User: What chemical problem does this site on the Sphingobacterium N-acetyltransferase pose for a nanobody?

The target: MEIVLTDTRNITADQILPLYEANAWSAAQKSDRLLKGLINSHSLITAWNGDILVGLGNAISDGHLVVYYPHLLVLPSYQGKGIGHLIMDKMQQIYKDFHMQMLTADGKAIDFYKKVGFERAGQTEPMWIYSGGDH

The starting nanobody: QVQLQESGGGLVQAGGSLRLSCAASGSDSPIYMSGWYRQAPGKQRELVAHSGVVSKPDYADSVKGRFTISRDNAKNTVYLQMNSLKPEDTAVYYCNALMSVTDTLWVLYWGQGTQVTVSS

This is the structural model for those sequences.
Amino acid sequence: MEIVLTDTRNITADQILPLYEANAWSAAQKSDRLLKGLINSHSLITAWNGDILVGLGNAISDGHLVVYYPHLLVLPSYQGKGIGHLIMDKMQQIYKDFHMQMLTADGKAIDFYKKVGFERAGQTEPMWIYSGGDH
Amino acid sequence: QVQLQESGGGLVQAGGSLRLSCAASGSDSPIYMSGWYRQAPGKQRELVAHSGVVSKPDYADSVKGRFTISRDNAKNTVYLQMNSLKPEDTAVYYCNALMSVTDTLWVLYWGQGTQVTVSS
Repeated sequence: MEIVLTDTRNITADQILPLYEANAWSAAQKSDRLLKGLINSHSLITAWNGDILVGLGNAISDGHLVVYYPHLLVLPSYQGKGIGHLIMDKMQQIYKDFHMQMLTADGKAIDFYKKVGFERAGQTEPMWIYSGGDH
Repeated sequence: QVQLQESGGGLVQAGGSLRLSCAASGSDSPIYMSGWYRQAPGKQRELVAHSGVVSKPDYADSVKGRFTISRDNAKNTVYLQMNSLKPEDTAVYYCNALMSVTDTLWVLYWGQGTQVTVSS
């Protein structure tokens, strides 16, 4: 198995939908919006096994001070092989000098992000208006 | 063509130490990320240690405090220092490394593995 990472934007809805559906993310129900959002990210790292998209992560940023990481997904059958770490290490290299790198995480993802260097924001609490169905 | 070669495995008494090496050849590209994995008979391959360029090293709970991942960028070589070895550490150890092929393409390479056997 040879995993290849790239930052090119040559992806299609047909390639991304299986990844999101296998992870049960509600964003899969809005495939045109999902694709446009991913393509317009400040950074997009995709991971491939041949023609199969096995993982991705994106970043939204002003390019100077702050970055937010909305999505990091790996196909369940490819989890435990370090692909999430590979994507996040590339992201952290891009944004290493920024004042703030932020994300939200729940469940099992909290432990993963702690291992890659994130921490809870102390007494600062995130605030959102959320329209998704999965929390 | 890029190749990863592990070395430094072998037989050691419980409580002993080994240092594994993973040398990358066939490219001048730096190692952007690397990791050590192990697979014991009848078990799935598991992450042991992972290191990126900017991120702190991460370790499996079972090896924290005993194992240390490090690298020598001039030699394109990654190391795993294994101290206080236990029979439960017996496994084939594999390294991997993410290396640039072009400005927009990175490939994850794997080594062939090296056997570590810890006798009681």

Advisor: It combines an exposed strand edge, whose backbone offers hydrogen bonds, with a helix where hydrophobic surface lies beside both acidic and basic side chains. A binder must cover the nonpolar parts while accommodating those charges. Every structure and outcome here comes from a structure prediction model, with no binding measured.

At the start, the nanobody's CDR3 pairs with the target's strand around Ile3 to Asp7, while CDR1 and CDR2 face the helix carrying His85 to Gln93. Numbering is sequential along each chain, with no antibody scheme.

User: What does Leu108Ile, in the binder's CDR3, do?

Advisor: It is expected to hurt badly. Leu108 pairs its backbone with the target's Ile3 and packs against Ile3 and Leu86, bridging strand and helix. The mutant has no reliable placement. Isoleucine is similarly hydrophobic but branches nearer the backbone, so shape probably matters here.

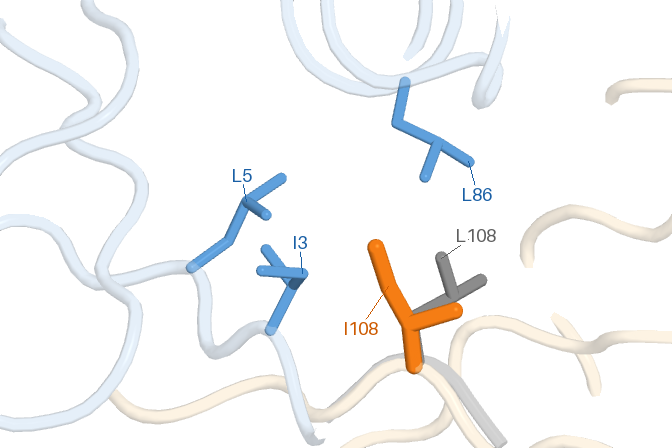
Leu108Ile beside the target's Ile3, Leu5 and Leu86, with the old side chain gray, the new one orange and target residues blue. The close-ups each come from a single predicted structure, whose polar contacts are dashed; the text goes by what most predictions agree on, which may be fewer bonds.

User: And Tyr32Phe in CDR1 with Trp106Arg in CDR3?

Advisor: That mutant comes out far behind in the prediction. Tyr32 only grazes the target's Asp89, Lys90 and Gln93, whereas Trp106 makes backbone hydrogen bonds with Leu5 and lies against Leu5, Thr6, Asp7 and Lys90. No dependable complex forms. Losing the broad indole ring is the likelier cause, though the substitutions are not separated.

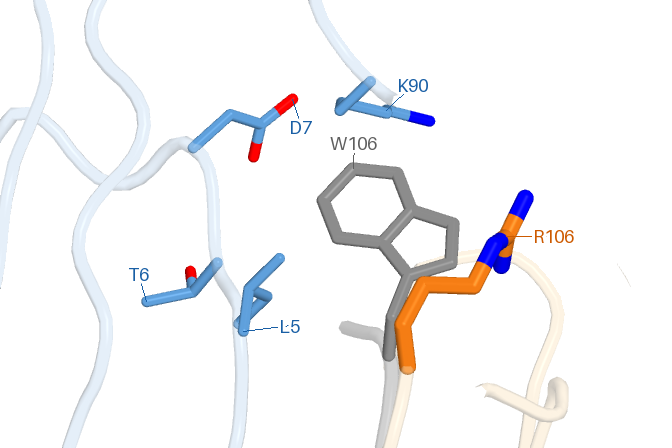
Trp106Arg with the target's Leu5, Thr6, Asp7 and Lys90.

User: What about Asp58Glu in CDR2 with Trp106Glu?

Advisor: The modelled interface deteriorates severely. Asp58 rests against the target's Lys115, and glutamate keeps its charge while adding length. At 106, an acid might suit the target's Lys90, but it lacks the ring's packing surface. Either substitution could contribute to the uncertain docking.

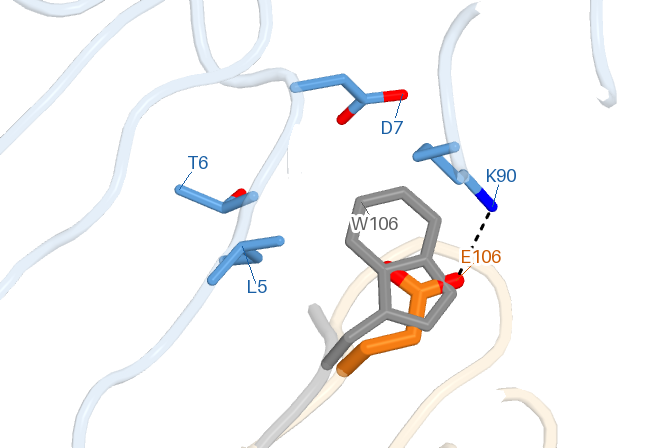
Trp106Glu amid the target's Leu5, Thr6, Asp7 and Lys90.

User: How do Leu105Tyr and Leu108Phe fare in CDR3?

Advisor: This mutant is predicted to bind much more weakly. The leucines cover the target's Val4 and its Ile3 and Leu86, respectively; with the aromatics, the model cannot settle on a position. Phenylalanine may fit poorly between strand and helix, but the tyrosine's share is unknown.

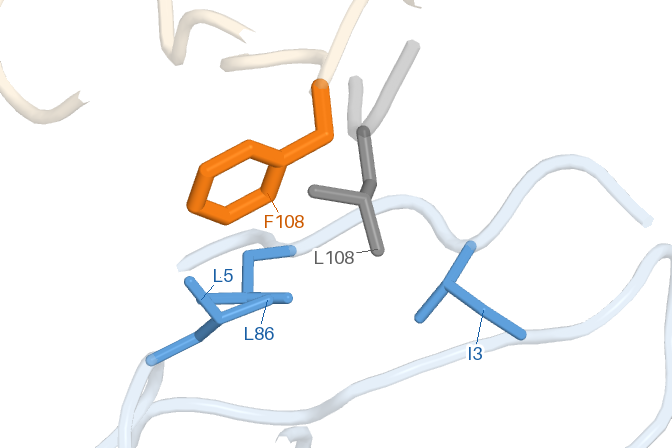
Leu108Phe near the target's Ile3, Leu5 and Leu86.

User: And Val53Lys in CDR2 with Leu105Glu?

Advisor: The pair comes out ahead in the prediction and becomes the incumbent, the best design so far. Lys53 still touches the target's Gln93, and Glu105 still touches Val4. The binder's Trp110 gains contact with Lys81, while its Leu98 leaves Lys90 and its Thr104 stops packing on Asp7. These shifts do not clearly explain the gain, but both positions evidently accept a long, charged side chain.

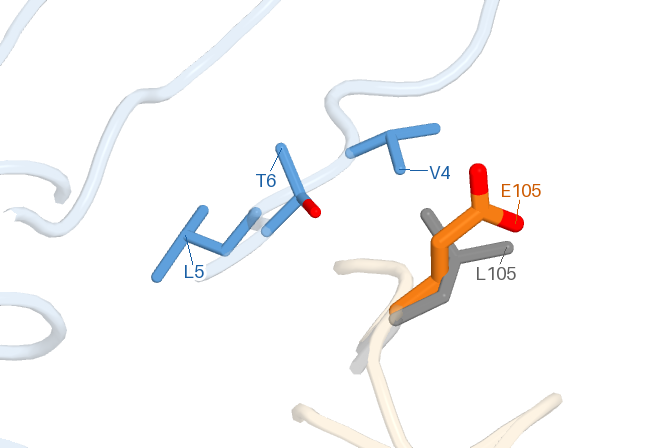
Leu105Glu alongside the target's Val4, Leu5 and Thr6.

User: What does Trp106Ile do to that incumbent?

Advisor: It is expected to hurt greatly. The tryptophan's contacts with the target's strand and Lys90 give way to no convincing arrangement. This substitution stands alone, so hydrophobicity is apparently insufficient: the position seems to need a large, flat surface.

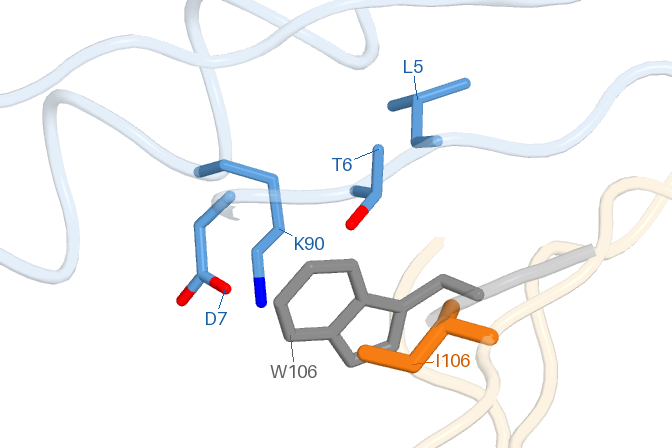
Trp106Ile laid onto the earlier design's pose, with the target's Leu5, Thr6, Asp7 and Lys90.

User: Asp58Gly together with Leu108Glu?

Advisor: The prediction puts this mutant far behind. Glycine removes the side chain touching the target's Lys115, and glutamate puts a charge where leucine meets Leu86. The docking becomes unreliable. Burying an acid is plausibly costly, though neither substitution is isolated.

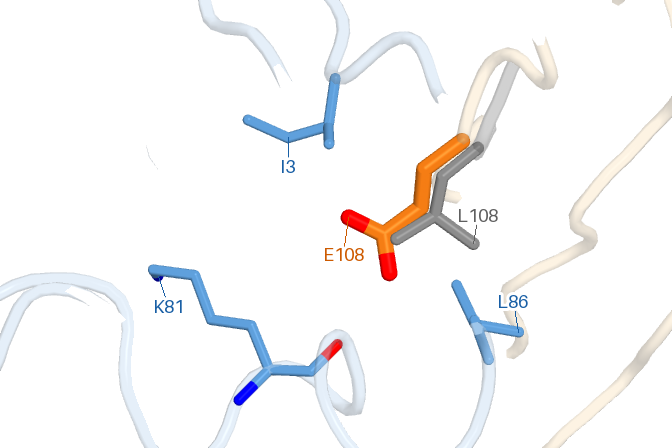
Leu108Glu laid onto the earlier design's pose, near the target's Ile3, Lys81 and Leu86.

User: What happens with Gly52Asp in CDR2 and Thr104Arg in CDR3?

Advisor: The modelled interface deteriorates sharply. Gly52 just brushes the target's Asp89, so there may be little room for a side chain. Thr104 hydrogen-bonds through its backbone to Thr6 and Asp7 and touches Thr8. Arginine could keep those bonds in principle, yet no firm placement emerges, and the cause is unresolved.

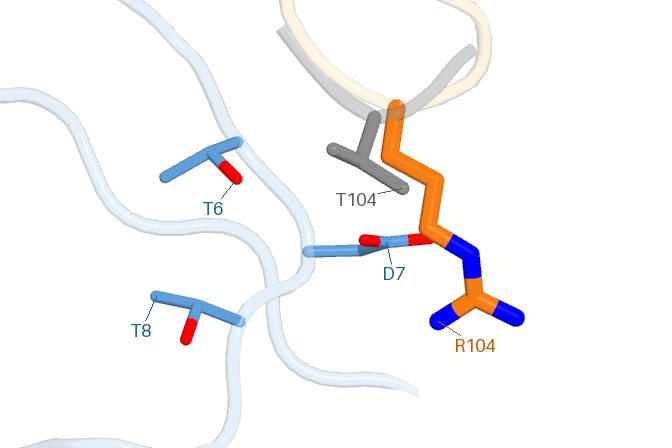
Thr104Arg by the target's Thr6, Asp7 and Thr8.

User: And Asp58His with Tyr109Ser in CDR3?

Advisor: Much weaker binding is predicted. Histidine removes the negative charge near the target's Lys115, and serine removes a ring that skims Glu2. The model finds no trustworthy complex, a larger effect than these modest contacts explain.

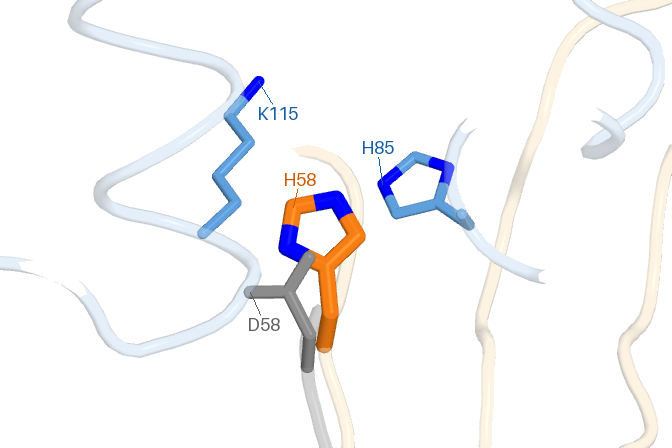
Asp58His with the target's His85 and Lys115.

User: How about Gly52Lys with Glu105Asn?

Advisor: This combination is expected to hurt substantially. Lysine might complement the target's Asp89, and asparagine shortens and neutralizes the side chain on Val4, but the mutant has no settled position. Both charges at 52 accompany a loss, which suggests crowding, although each comes with another substitution.

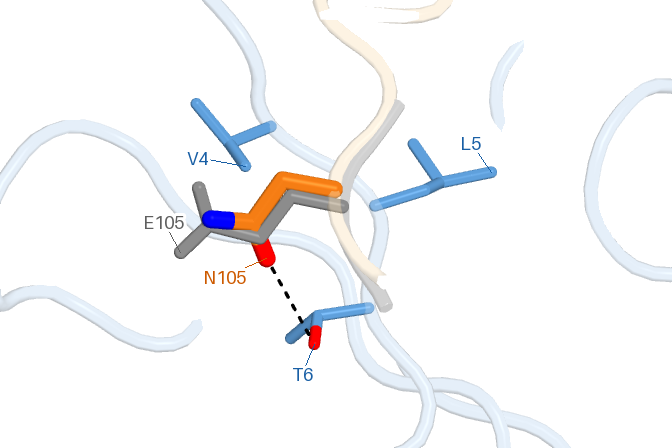
Glu105Asn next to the target's Val4, Leu5 and Thr6.

User: Ser55Thr in CDR2 with Trp106Ser?

Advisor: That mutant falls far behind in the prediction, with no credible docking. Ser55 hydrogen-bonds to the target's Asp89, which threonine could conceivably still do. Serine at 106 gives up the ring spanning Leu5 and Lys90. That probably suffices, given the result with isoleucine alone.

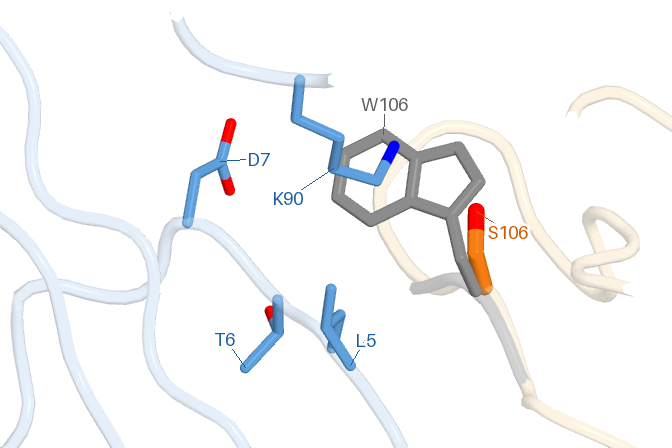
Trp106Ser facing the target's Leu5, Thr6, Asp7 and Lys90.

User: What does Met33Asp do in CDR1?

Advisor: The modelled interface improves, making this the incumbent. Met33 lies against the target's Leu86, Asp89 and Lys90; aspartate keeps the first two contacts, despite bringing a like charge close to Asp89. Elsewhere, the binder's Asp58 gains a hydrogen bond to His85 and its Leu108 regains packing on Ile3, while Trp110 loses Lys81. The local charges do not explain the gain; perhaps the shorter side chain lets the binder seat better.

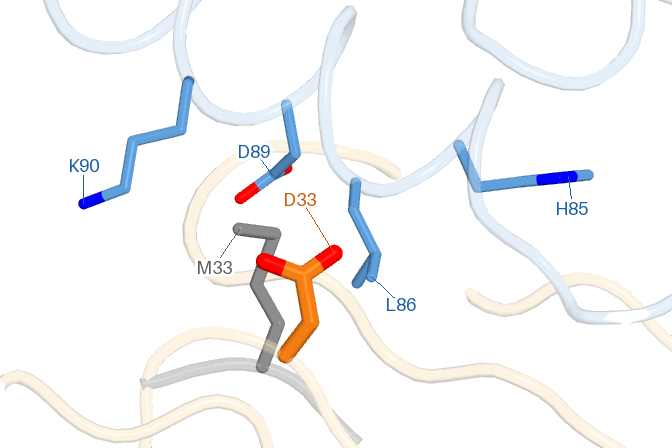
Met33Asp against the target's His85, Leu86, Asp89 and Lys90.

User: And Tyr32Glu with Met99Leu in CDR3?

Advisor: This mutant is predicted to bind more tightly and takes over as incumbent. Tyr32, by now packed against the target's Lys90 and Gln93, becomes a glutamate that forms a salt bridge with Lys90. Position 99 has no consistent target contact with either residue. The charge pair is the likely reason, though an indirect effect of Leu99 remains possible.

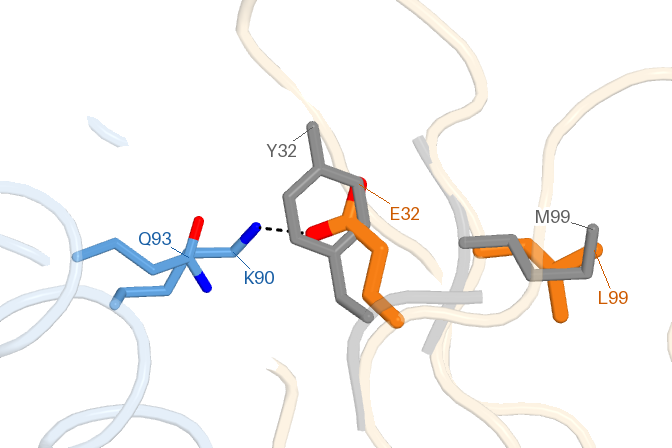
Tyr32Glu and Met99Leu, with the target's Lys90 and Gln93.

User: What about Lys56Ala in CDR2?

Advisor: The prediction is essentially unchanged, so the incumbent stays. Neither lysine nor alanine holds a contact with the target, which probably makes this charge dispensable.

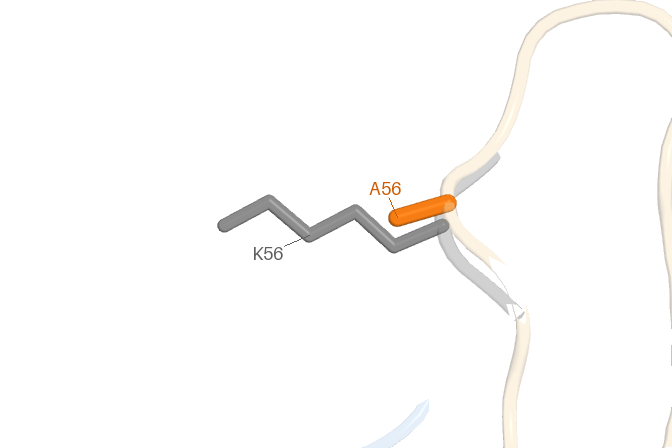
Lys56Ala, with no target residue close enough to draw.

User: And Ser100Arg in CDR3?

Advisor: It comes out about level in the prediction and is not kept. Like the serine, the arginine has no lasting target contact, so its extra length and charge apparently find no partner.

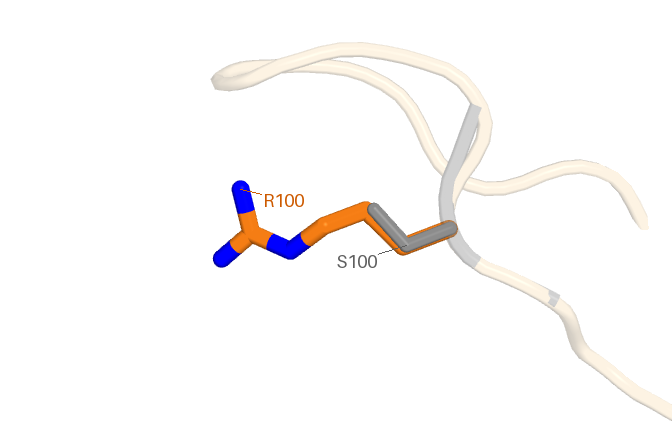
Ser100Arg, with no target residue near enough to show.

User: Which design is best overall?

Advisor: The one carrying Tyr32Glu, Met33Asp, Val53Lys, Met99Leu and Leu105Glu. It comes out far ahead of the start in the prediction, with a confidently modelled interface.

Its sequence: QVQLQESGGGLVQAGGSLRLSCAASGSDSPIEDSGWYRQAPGKQRELVAHSGKVSKPDYADSVKGRFTISRDNAKNTVYLQMNSLKPEDTAVYYCNALLSVTDTEWVLYWGQGTQVTVSS

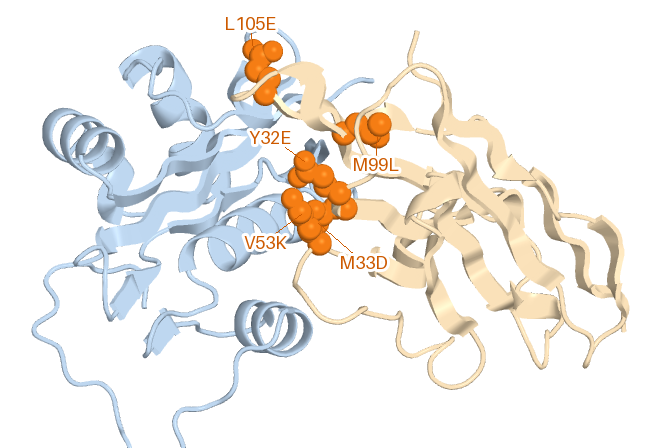
The whole final complex, target pale blue and binder pale orange, with side chains that differ from the start as orange spheres.

User: So what does this target want from a binder?

Advisor: The predictions favor a CDR3 that pairs its backbone with the target's Ile3, Leu5 and Asp7, with tryptophan at binder position 106 and leucine at 108 linking that strand to the helix. Even a conservative isoleucine at 108 fares badly, as does every replacement tried at 106.

Along the helix, they favor aspartate over methionine at binder position 33, and probably an acid at 32 to meet the target's Lys90. The binder's Ser55 and the backbone of 53 to 55 hydrogen-bond to Asp89, its Asp58 meets His85 and Lys115, and its framework Tyr37 and Trp110 cover Lys81. Binder positions 53 and 105 accept lysine and glutamate, while the substitutions at 56 and 100 matter little.

Above all, the predictions argue against disturbing the binder's Trp106 and Leu108. Keeping its Gly52, Asp58, Thr104 and Tyr109 is prudent too, though that evidence comes only from paired substitutions.